Substitutions in a minibinder against a Paenibacillus Post-SET domain-containing protein

The target is a Post-SET domain-containing protein from Paenibacillus.

Target sequence: MNAKQSSENKGRFYPDHFDQHPNEPTKDIFAINYNPKYGEGVIAKTFFRKGELIFRFQGTLLDYQTLYTLQQKQGVYIEDPYFMGKILHCCDPNTSVDMEEQVFWAIKDIKPGDFITMDYESTEDKLFRSFHCQCGSHKCRKLISGKGTHASPTE

Starting binder sequence: QFASDDERVAYLREAAHAELGDKRFGNFMRSFERLNAANAPDGESPEEERARAAEMFRSMGRDVLLGYQR

Predicted complex (target, then binder):
């Protein structure tokens, strides 16, 4: 059974000298668009069905956070400034990330033109930089800082 | 309002530093340096290097000031 593969003609987000892995993101499937309100974000160029593997990412293991890290486990971060680190937050997201396998799964149908979104508080104990979310969902938590950083721990 | 890319980069550097504080700004600069090095093409002139680095810094600096949000 063949895994999804990028072809050389589909355009890589990772530099050419980086190892090429199955299911890495390619420019025929995704775009990175700049938005003056919230910076760069990833947009789908094709449909993804709920439950579908969207992409596999690669990155550098760090023991500290940057703008482009996601937390794998306590004290361990993966930095991917080329693709994964540009995934935007939504409190009612369309993906779920597995930081051990380094894959994103669709948890809703995703249409061409949709932003690819995750819940940063699903991975991060504390964000590199807190922000006020404007996703518009009725589930919106407003201030996004990380897992329980603003919860009332005694209450 | 800025006369050059160097002036824009200096402004963004100061603004990002103020926003993040010393520790996080250090991490931001380490990330910038790694990304800049990873994207350097073979045979790049010093002037081409400065132009690419300035554009990359502007992009990353805007990300700091806007934040990641939806």
């Amino acid at each position: 059974m063949n895994a999804k593969q990028s072809s050389e003609n589909k355009g890589r987000f990772y530099p050419d000298h980086f190892d090429q892995h199955p299911n890495e993101p390619t420019k025929d499937i995704f775009a990175i668009n700049y938005n003056p309100k919230y910076g760069e974000g990833v947009i789908a160029k094709t449909f993804f069905r709920k439950g579908e593997l969207i992409f596999r990412f690669q990155g550098t293991l760090l023991d500290y956070q940057t703008l482009y890290t996601l937390q794998q486990k306590q004290g361990v971060y993966i930095e991917d400034p080329y693709f994964m680190g540009k995934i935007l937050h939504c409190c009612d997201p369309n993906t779920s990330v597995d930081m051990e396998e380094q894959v994103f799964w669709a948890i809703k149908d995703i249409k061409p033109g949709d932003f690819i979104t995750m819940d940063y508080e699903s991975t991060e104990d504390k964000l590199f930089r807190s922000f006020h979310c404007q996703c518009g969902s009725h589930k919106c938590r407003k201030l996004i800082s990380g897992k329980g950083t603003h919860a009332s721990p005694t209450e | 309002q800025f006369a050059s890319d160097d002036e824009r980069v200096a402004y963004l550097r100061e603004a990002a530093h103020a926003e993040l504080g010393d520790k996080r700004f250090g991490n931001f600069m380490r990330s910038f340096e790694r990304l800049n090095a990873a994207n350097a093409p073979d045979g790049e002139s010093p002037e081409e290097e400065r132009a690419r680095a300035a554009e990359m810094f502007r992009s990353m600096g805007r990300d700091v000031l806007l934040g990641y949000q939806r």

All structures and binding effects described here are computed estimates that have not been tested by experiment.

Problem: Q69, in the binder's tail loop, only grazes target residues including Y38, H89 and F131. What does Q69N do?

Solution: The modelled interaction gets stronger, and this mutant becomes the parent sequence. N69 packs against target Y38, F131, C133 and Q134 and hydrogen-bonds to the H89 and Q134 backbones. The shorter amide may fit this version of the tail better.

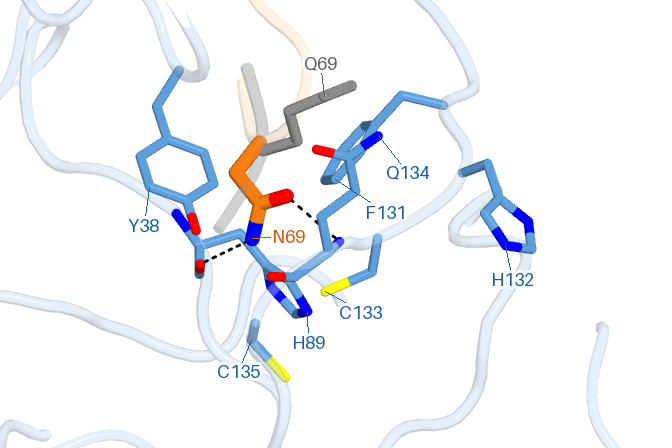
Q69N near target Y38, H89, F131 and Q134, with the old side chain gray, the new one orange and target residues blue. These views use one predicted model apiece and draw its polar contacts as dashes; the text counts only contacts that most of the models share.

Problem: R34 in binder helix 2 rests on target L62, hydrogen-bonds to Y64 and forms a salt bridge with E79. L66 in helix 3 makes little contact. How does R34Q/L66R fare?

Solution: It underperforms in silico and is dropped. Neither new residue engages the target much, and losing the arginine's bonds is a plausible cost.

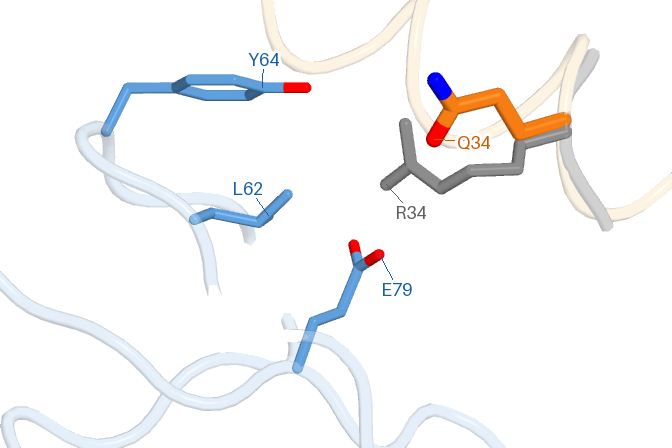
R34Q beside target L62, Y64 and E79.

Problem: In binder helix 3, the V64 backbone hydrogen-bonds to target R129, while L66 skims target Y34 and Y38. What follows from V64E/L66Y?

Solution: The pair is predicted to impair binding severely, so the parent sequence stays. The mutant cannot be placed reliably, leaving no contacts to explain why.

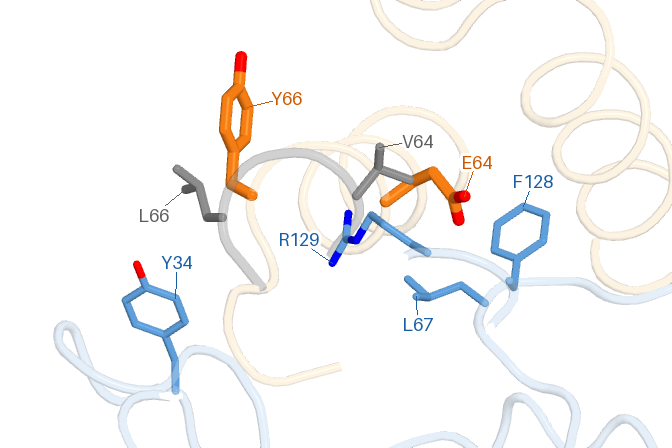
V64E/L66Y with target Y34, L67, F128 and R129.

Problem: A38 in binder helix 2 scarcely reaches target H17 and Y82, and the backbone of tail residue G67 bonds to target R129. What about A38E/G67N?

Solution: This mutant outperforms in silico, and both substitutions are kept. E38 lies against target F18 and hydrogen-bonds to Y82, while N67 makes only light contact. Glutamate's longer reach may help, though its effect is not isolated.

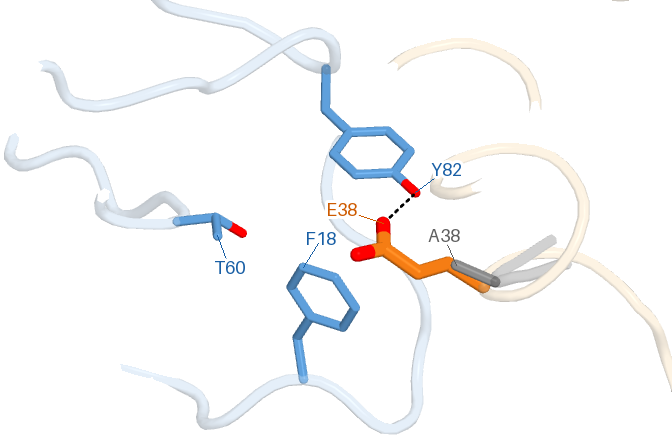
A38E beside target F18, T60 and Y82.

Problem: Binder R34 bonds to target Y64 and E79, and binder N67 brushes target G39, E40 and R129. What does R34E/N67Y do?

Solution: The modelled interaction gets much weaker, and the pair is discarded. No dependable pose emerges, so repulsion between E34 and target E79 is only a chemical guess.

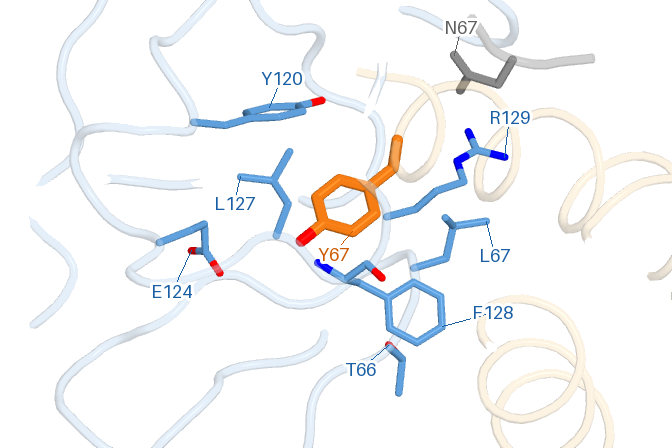
N67Y laid onto the parent's pose, near target L67, Y120 and R129.

Problem: In the binder's tail, Y68 lightly touches target Y38 and F131. R70 contacts target K86, L88 and Y120 and hydrogen-bonds to E40, G85 and R129. How does Y68I/R70N compare?

Solution: It underperforms badly in silico and is not kept. Its placement is uncertain, but asparagine may be too short to replace the arginine's contacts.

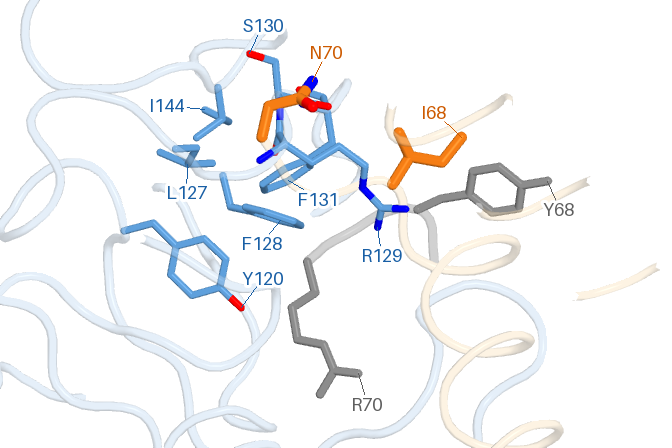
Y68I/R70N laid onto the parent's pose, near target Y120, R129 and F131.

Problem: N39 in binder helix 2 hydrogen-bonds to target Y82, and R70 to the target backbone at E40 and G85. What happens with N39L/R70Y?

Solution: The modelled interaction weakens, and the parent sequence stands. L39 meets target Y82 without a hydrogen bond, and Y70 moves to target Y38, C90, F115 and T117. The new packing apparently fails to repay the lost polar bonds.

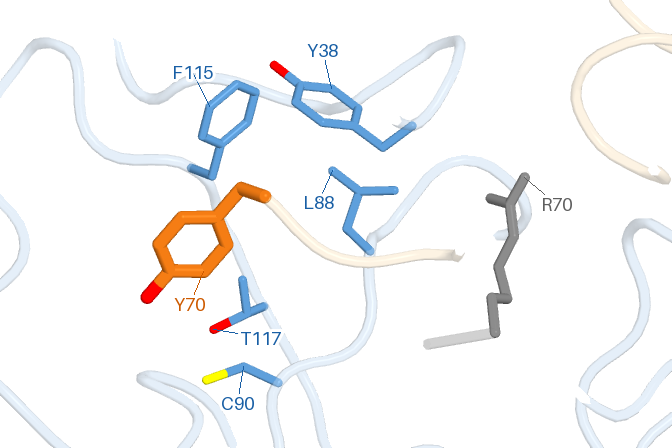
R70Y near target Y38, C90, F115 and T117, with the old binder laid onto the new pose.

Problem: D63 in binder helix 3 sits near target E40 and L67, bonds to Y68 and R129, and forms a salt bridge with K86. Binder N67 makes little contact. What comes of D63S/N67F?

Solution: The pair is predicted to impair binding greatly and is rejected. The binder docks differently, with S63 at target L53 and W105 and F67 at target N23, suggesting that the original arrangement has lost support.

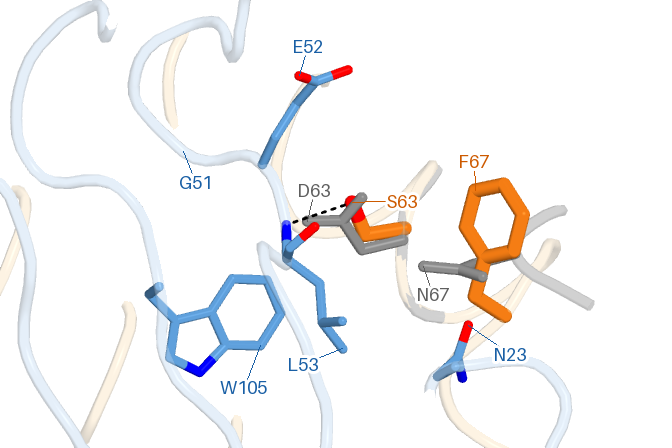
D63S/N67F near target N23, L53 and W105, with the old binder laid onto the new pose.

Problem: L65 in binder helix 3 grazes target R129, and binder Y68 sits loosely by target Y38 and F131. Does L65F/Y68H change anything?

Solution: Predicted binding is about level, so the parent sequence remains. F65 stays peripheral, while H68 packs against target Y38, L88 and F131. Bonds lost by binder D63 and N69 may offset that gain.

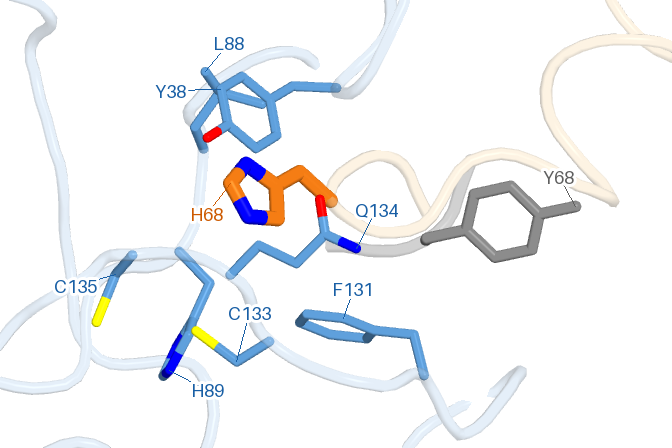
Y68H near target Y38, L88 and F131, with the old binder laid onto the new pose.

Problem: L35 in binder helix 2 rests on target P81 and Y82, while binder Y68 hardly engages. How does L35M/Y68P fare?

Solution: It is predicted to improve binding and becomes the parent sequence. Both new residues keep their predecessors' contacts, while binder E19 gains a salt bridge to target R129 and binder N67 bonds to the target E40 backbone. Proline may steady the tail, but methionine could also contribute.

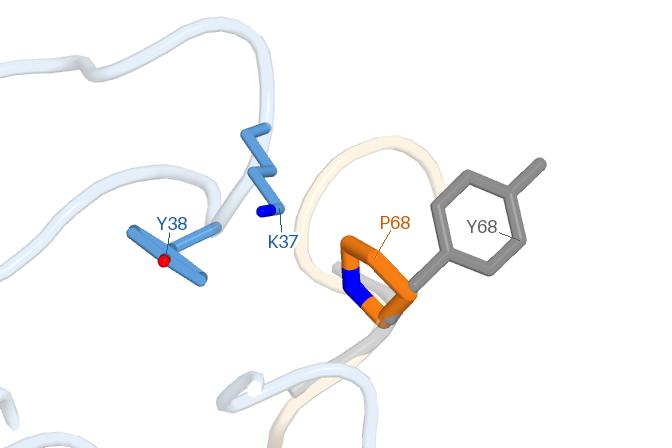
Y68P beside target K37 and Y38.

Problem: Binder D63 bonds to target Y68, K86 and R129, and binder N67 now contacts target G39 and E40. What does D63L/N67V do?

Solution: The modelled interaction gets far weaker, and neither substitution is kept. L63 packs against target G39, E40 and Y68, and V67 makes little contact. The likely cost is that neither side chain can make polar bonds.

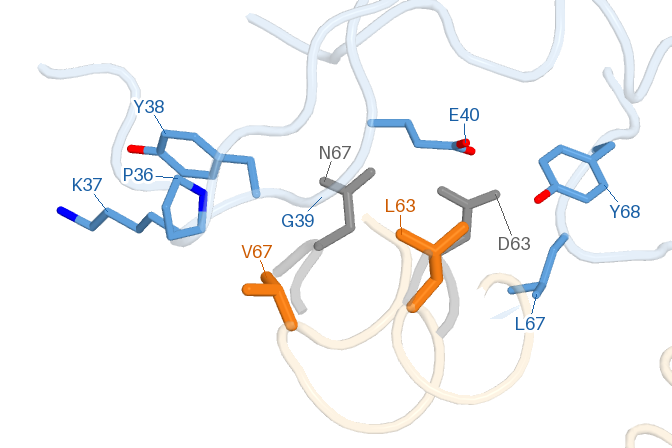
D63L/N67V among target Y38, G39, E40 and Y68.

Problem: R30 in binder helix 2 lies against target Y64, and binder D63 bonds to target Y68 and K86. What about R30K/D63L?

Solution: In silico it underperforms by a wide margin and is set aside. K30 still meets target Y64, whereas L63 loses the Y68 hydrogen bond and K86 salt bridge. That points toward position 63 without isolating it.

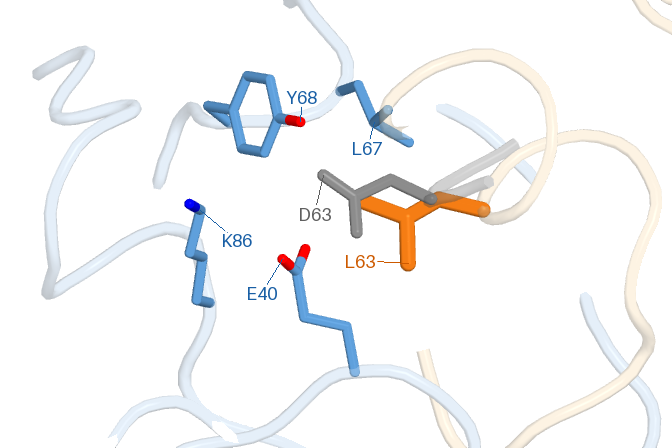
D63L among target E40, L67, Y68 and K86.

Problem: Binder E38 contacts target F18 and Y82, while binder R70 bonds to the target backbone at E40 and K86. What follows from E38V/R70Y?

Solution: This pair is predicted to impair binding sharply, leaving the parent sequence in place. V38 hardly reaches target Y82, and Y70 shifts to target Y38, L88, H89 and F115. Lost hydrogen bonds at either site may be responsible.

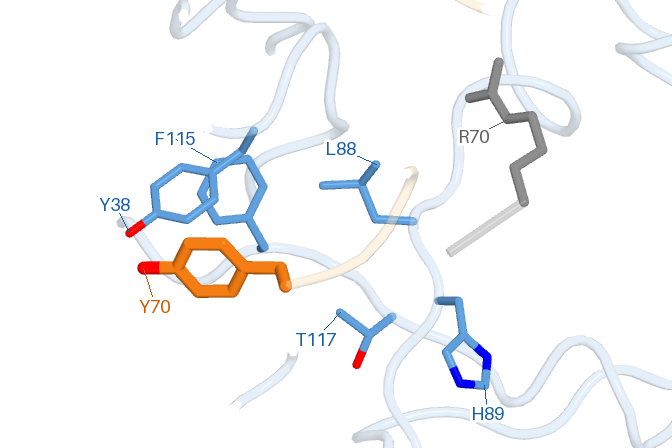
R70Y near target Y38, L88, H89 and F115, with the old binder laid onto the new pose.

Problem: Binder D63 bonds to target Y68, K86 and R129, close to the like-charged E40. What does D63E do alone?

Solution: The modelled interaction is essentially unchanged, and D63 stays. E63 makes the same bonds, suggesting that the carboxylate matters more than side-chain length.

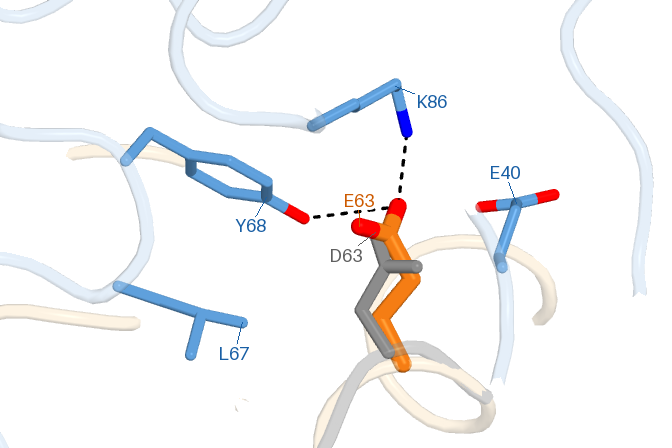
D63E among target E40, L67, Y68 and K86.

Problem: Binder M35 leans on target P81 and Y82. How does M35T compare?

Solution: The two perform about equally in silico, and M35 is retained. T35 touches the same target residues, so this patch seems to accept a smaller, more polar side chain.

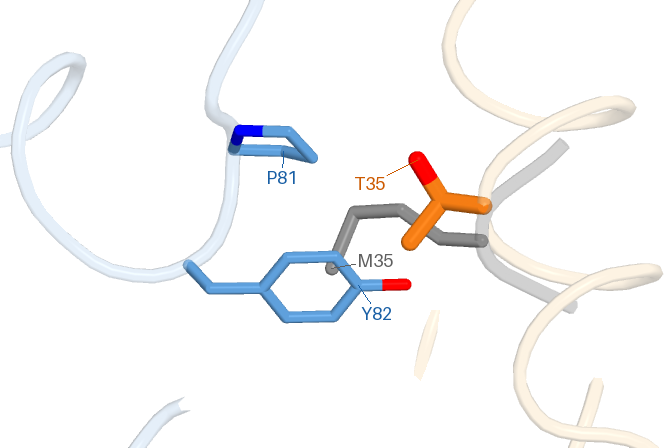
M35T beside target P81 and Y82.

Problem: M56 in binder helix 3 has no lasting target contact, and binder N69 contacts target F131, C133 and Q134. What happens with M56I/N69Q?

Solution: The mutant outperforms the parent sequence in silico and replaces it. I56 also lacks steady contact, while Q69 packs against target L88, H89 and F131 and bonds to the H89 backbone. Binder F28 and V64 gain packing on target L67. Since Q69N was favored earlier, either the altered tail now suits glutamine or I56 helps indirectly.

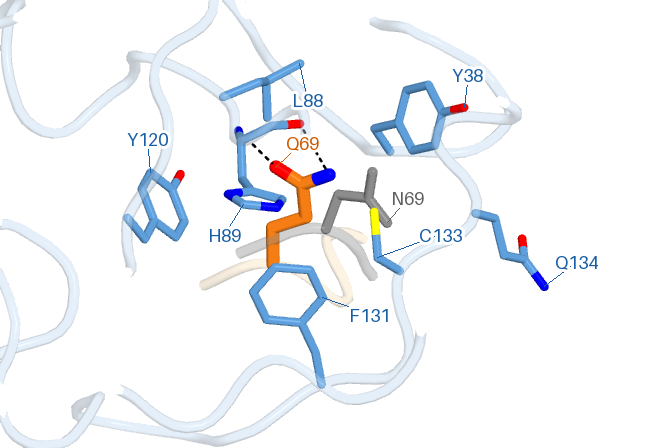
N69Q among target L88, H89, F131, C133 and Q134.

Problem: Binder R30 packs against and hydrogen-bonds to target Y64, and R62 in helix 3 forms a salt bridge with target E40. What does R30K/R62E do?

Solution: Predicted binding hardly moves, and the parent sequence is kept. K30 retains only the packing and E62 has no steady contact, so both lost bonds appear dispensable.

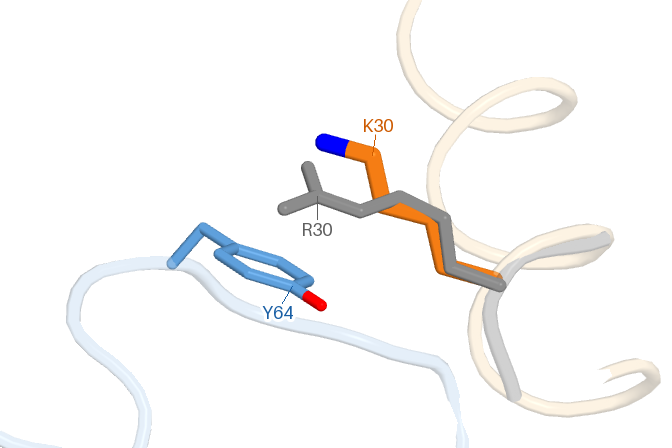
R30K beside target Y64.

Problem: Binder E38 contacts target F18 and Y82, and binder N67 contacts target G39 and E40. How does E38K/N67M fare?

Solution: The modelled interaction gets much weaker, and the pair is dropped. K38 stays on target F18 but bonds to H17 and T60 instead of Y82, while M67 only grazes target Y38. Losing the Y82 and E40 bonds, along with packing on target L67, may explain the decline.

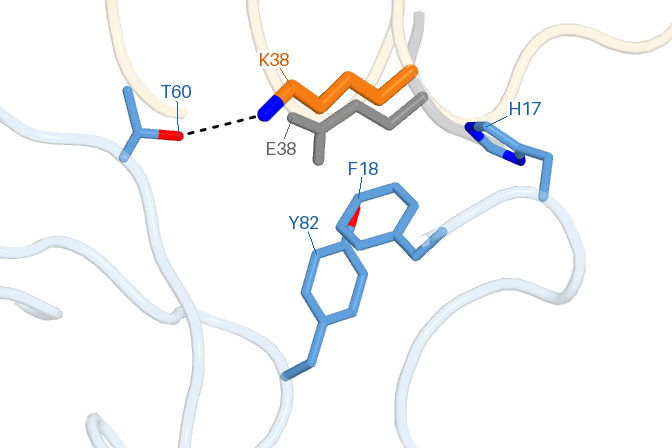
E38K among target H17, F18, T60 and Y82.

The best design carries L35M/A38E/M56I/G67N/Y68P and far outperforms the starting binder in silico.

Final binder sequence: QFASDDERVAYLREAAHAELGDKRFGNFMRSFERMNAENAPDGESPEEERARAAEIFRSMGRDVLLNPQR

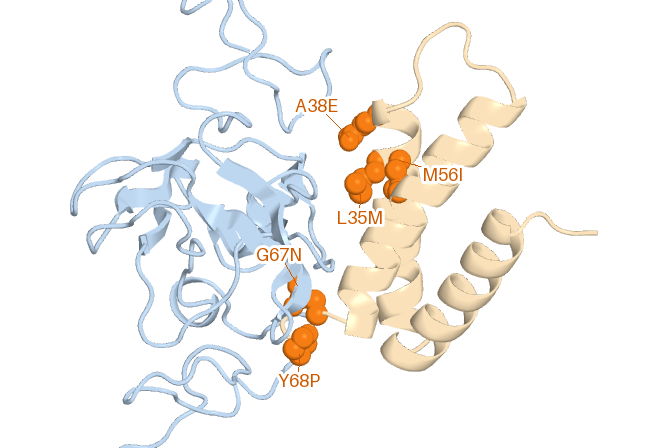
The final complex, with the target pale blue, the binder pale orange and side chains that differ from the start as orange spheres.

The predictions favor a binder that engages this target through helix 2, helix 3 and the tail, although most of the evidence comes from paired substitutions. On helix 2, they favor arginine at 34 for target Y64 and E79, glutamate at 38 for target F18 and Y82, and asparagine at 39 for Y82. On helix 3, they favor either acid at 63 for target Y68 and K86, beside a valine at 64 against target L67. In the tail, they favor asparagine at 67, an amide at 69 and arginine at 70, all bonding to the target backbone, with proline accepted at 68.

Binder positions 30, 35, 62 and 65 appear more tolerant. The predictions argue against reversing the charge at 34 or 38, and against trading the polar side chains at 38, 63, 67 or 70 for hydrophobic or aromatic ones, even where these find new packing.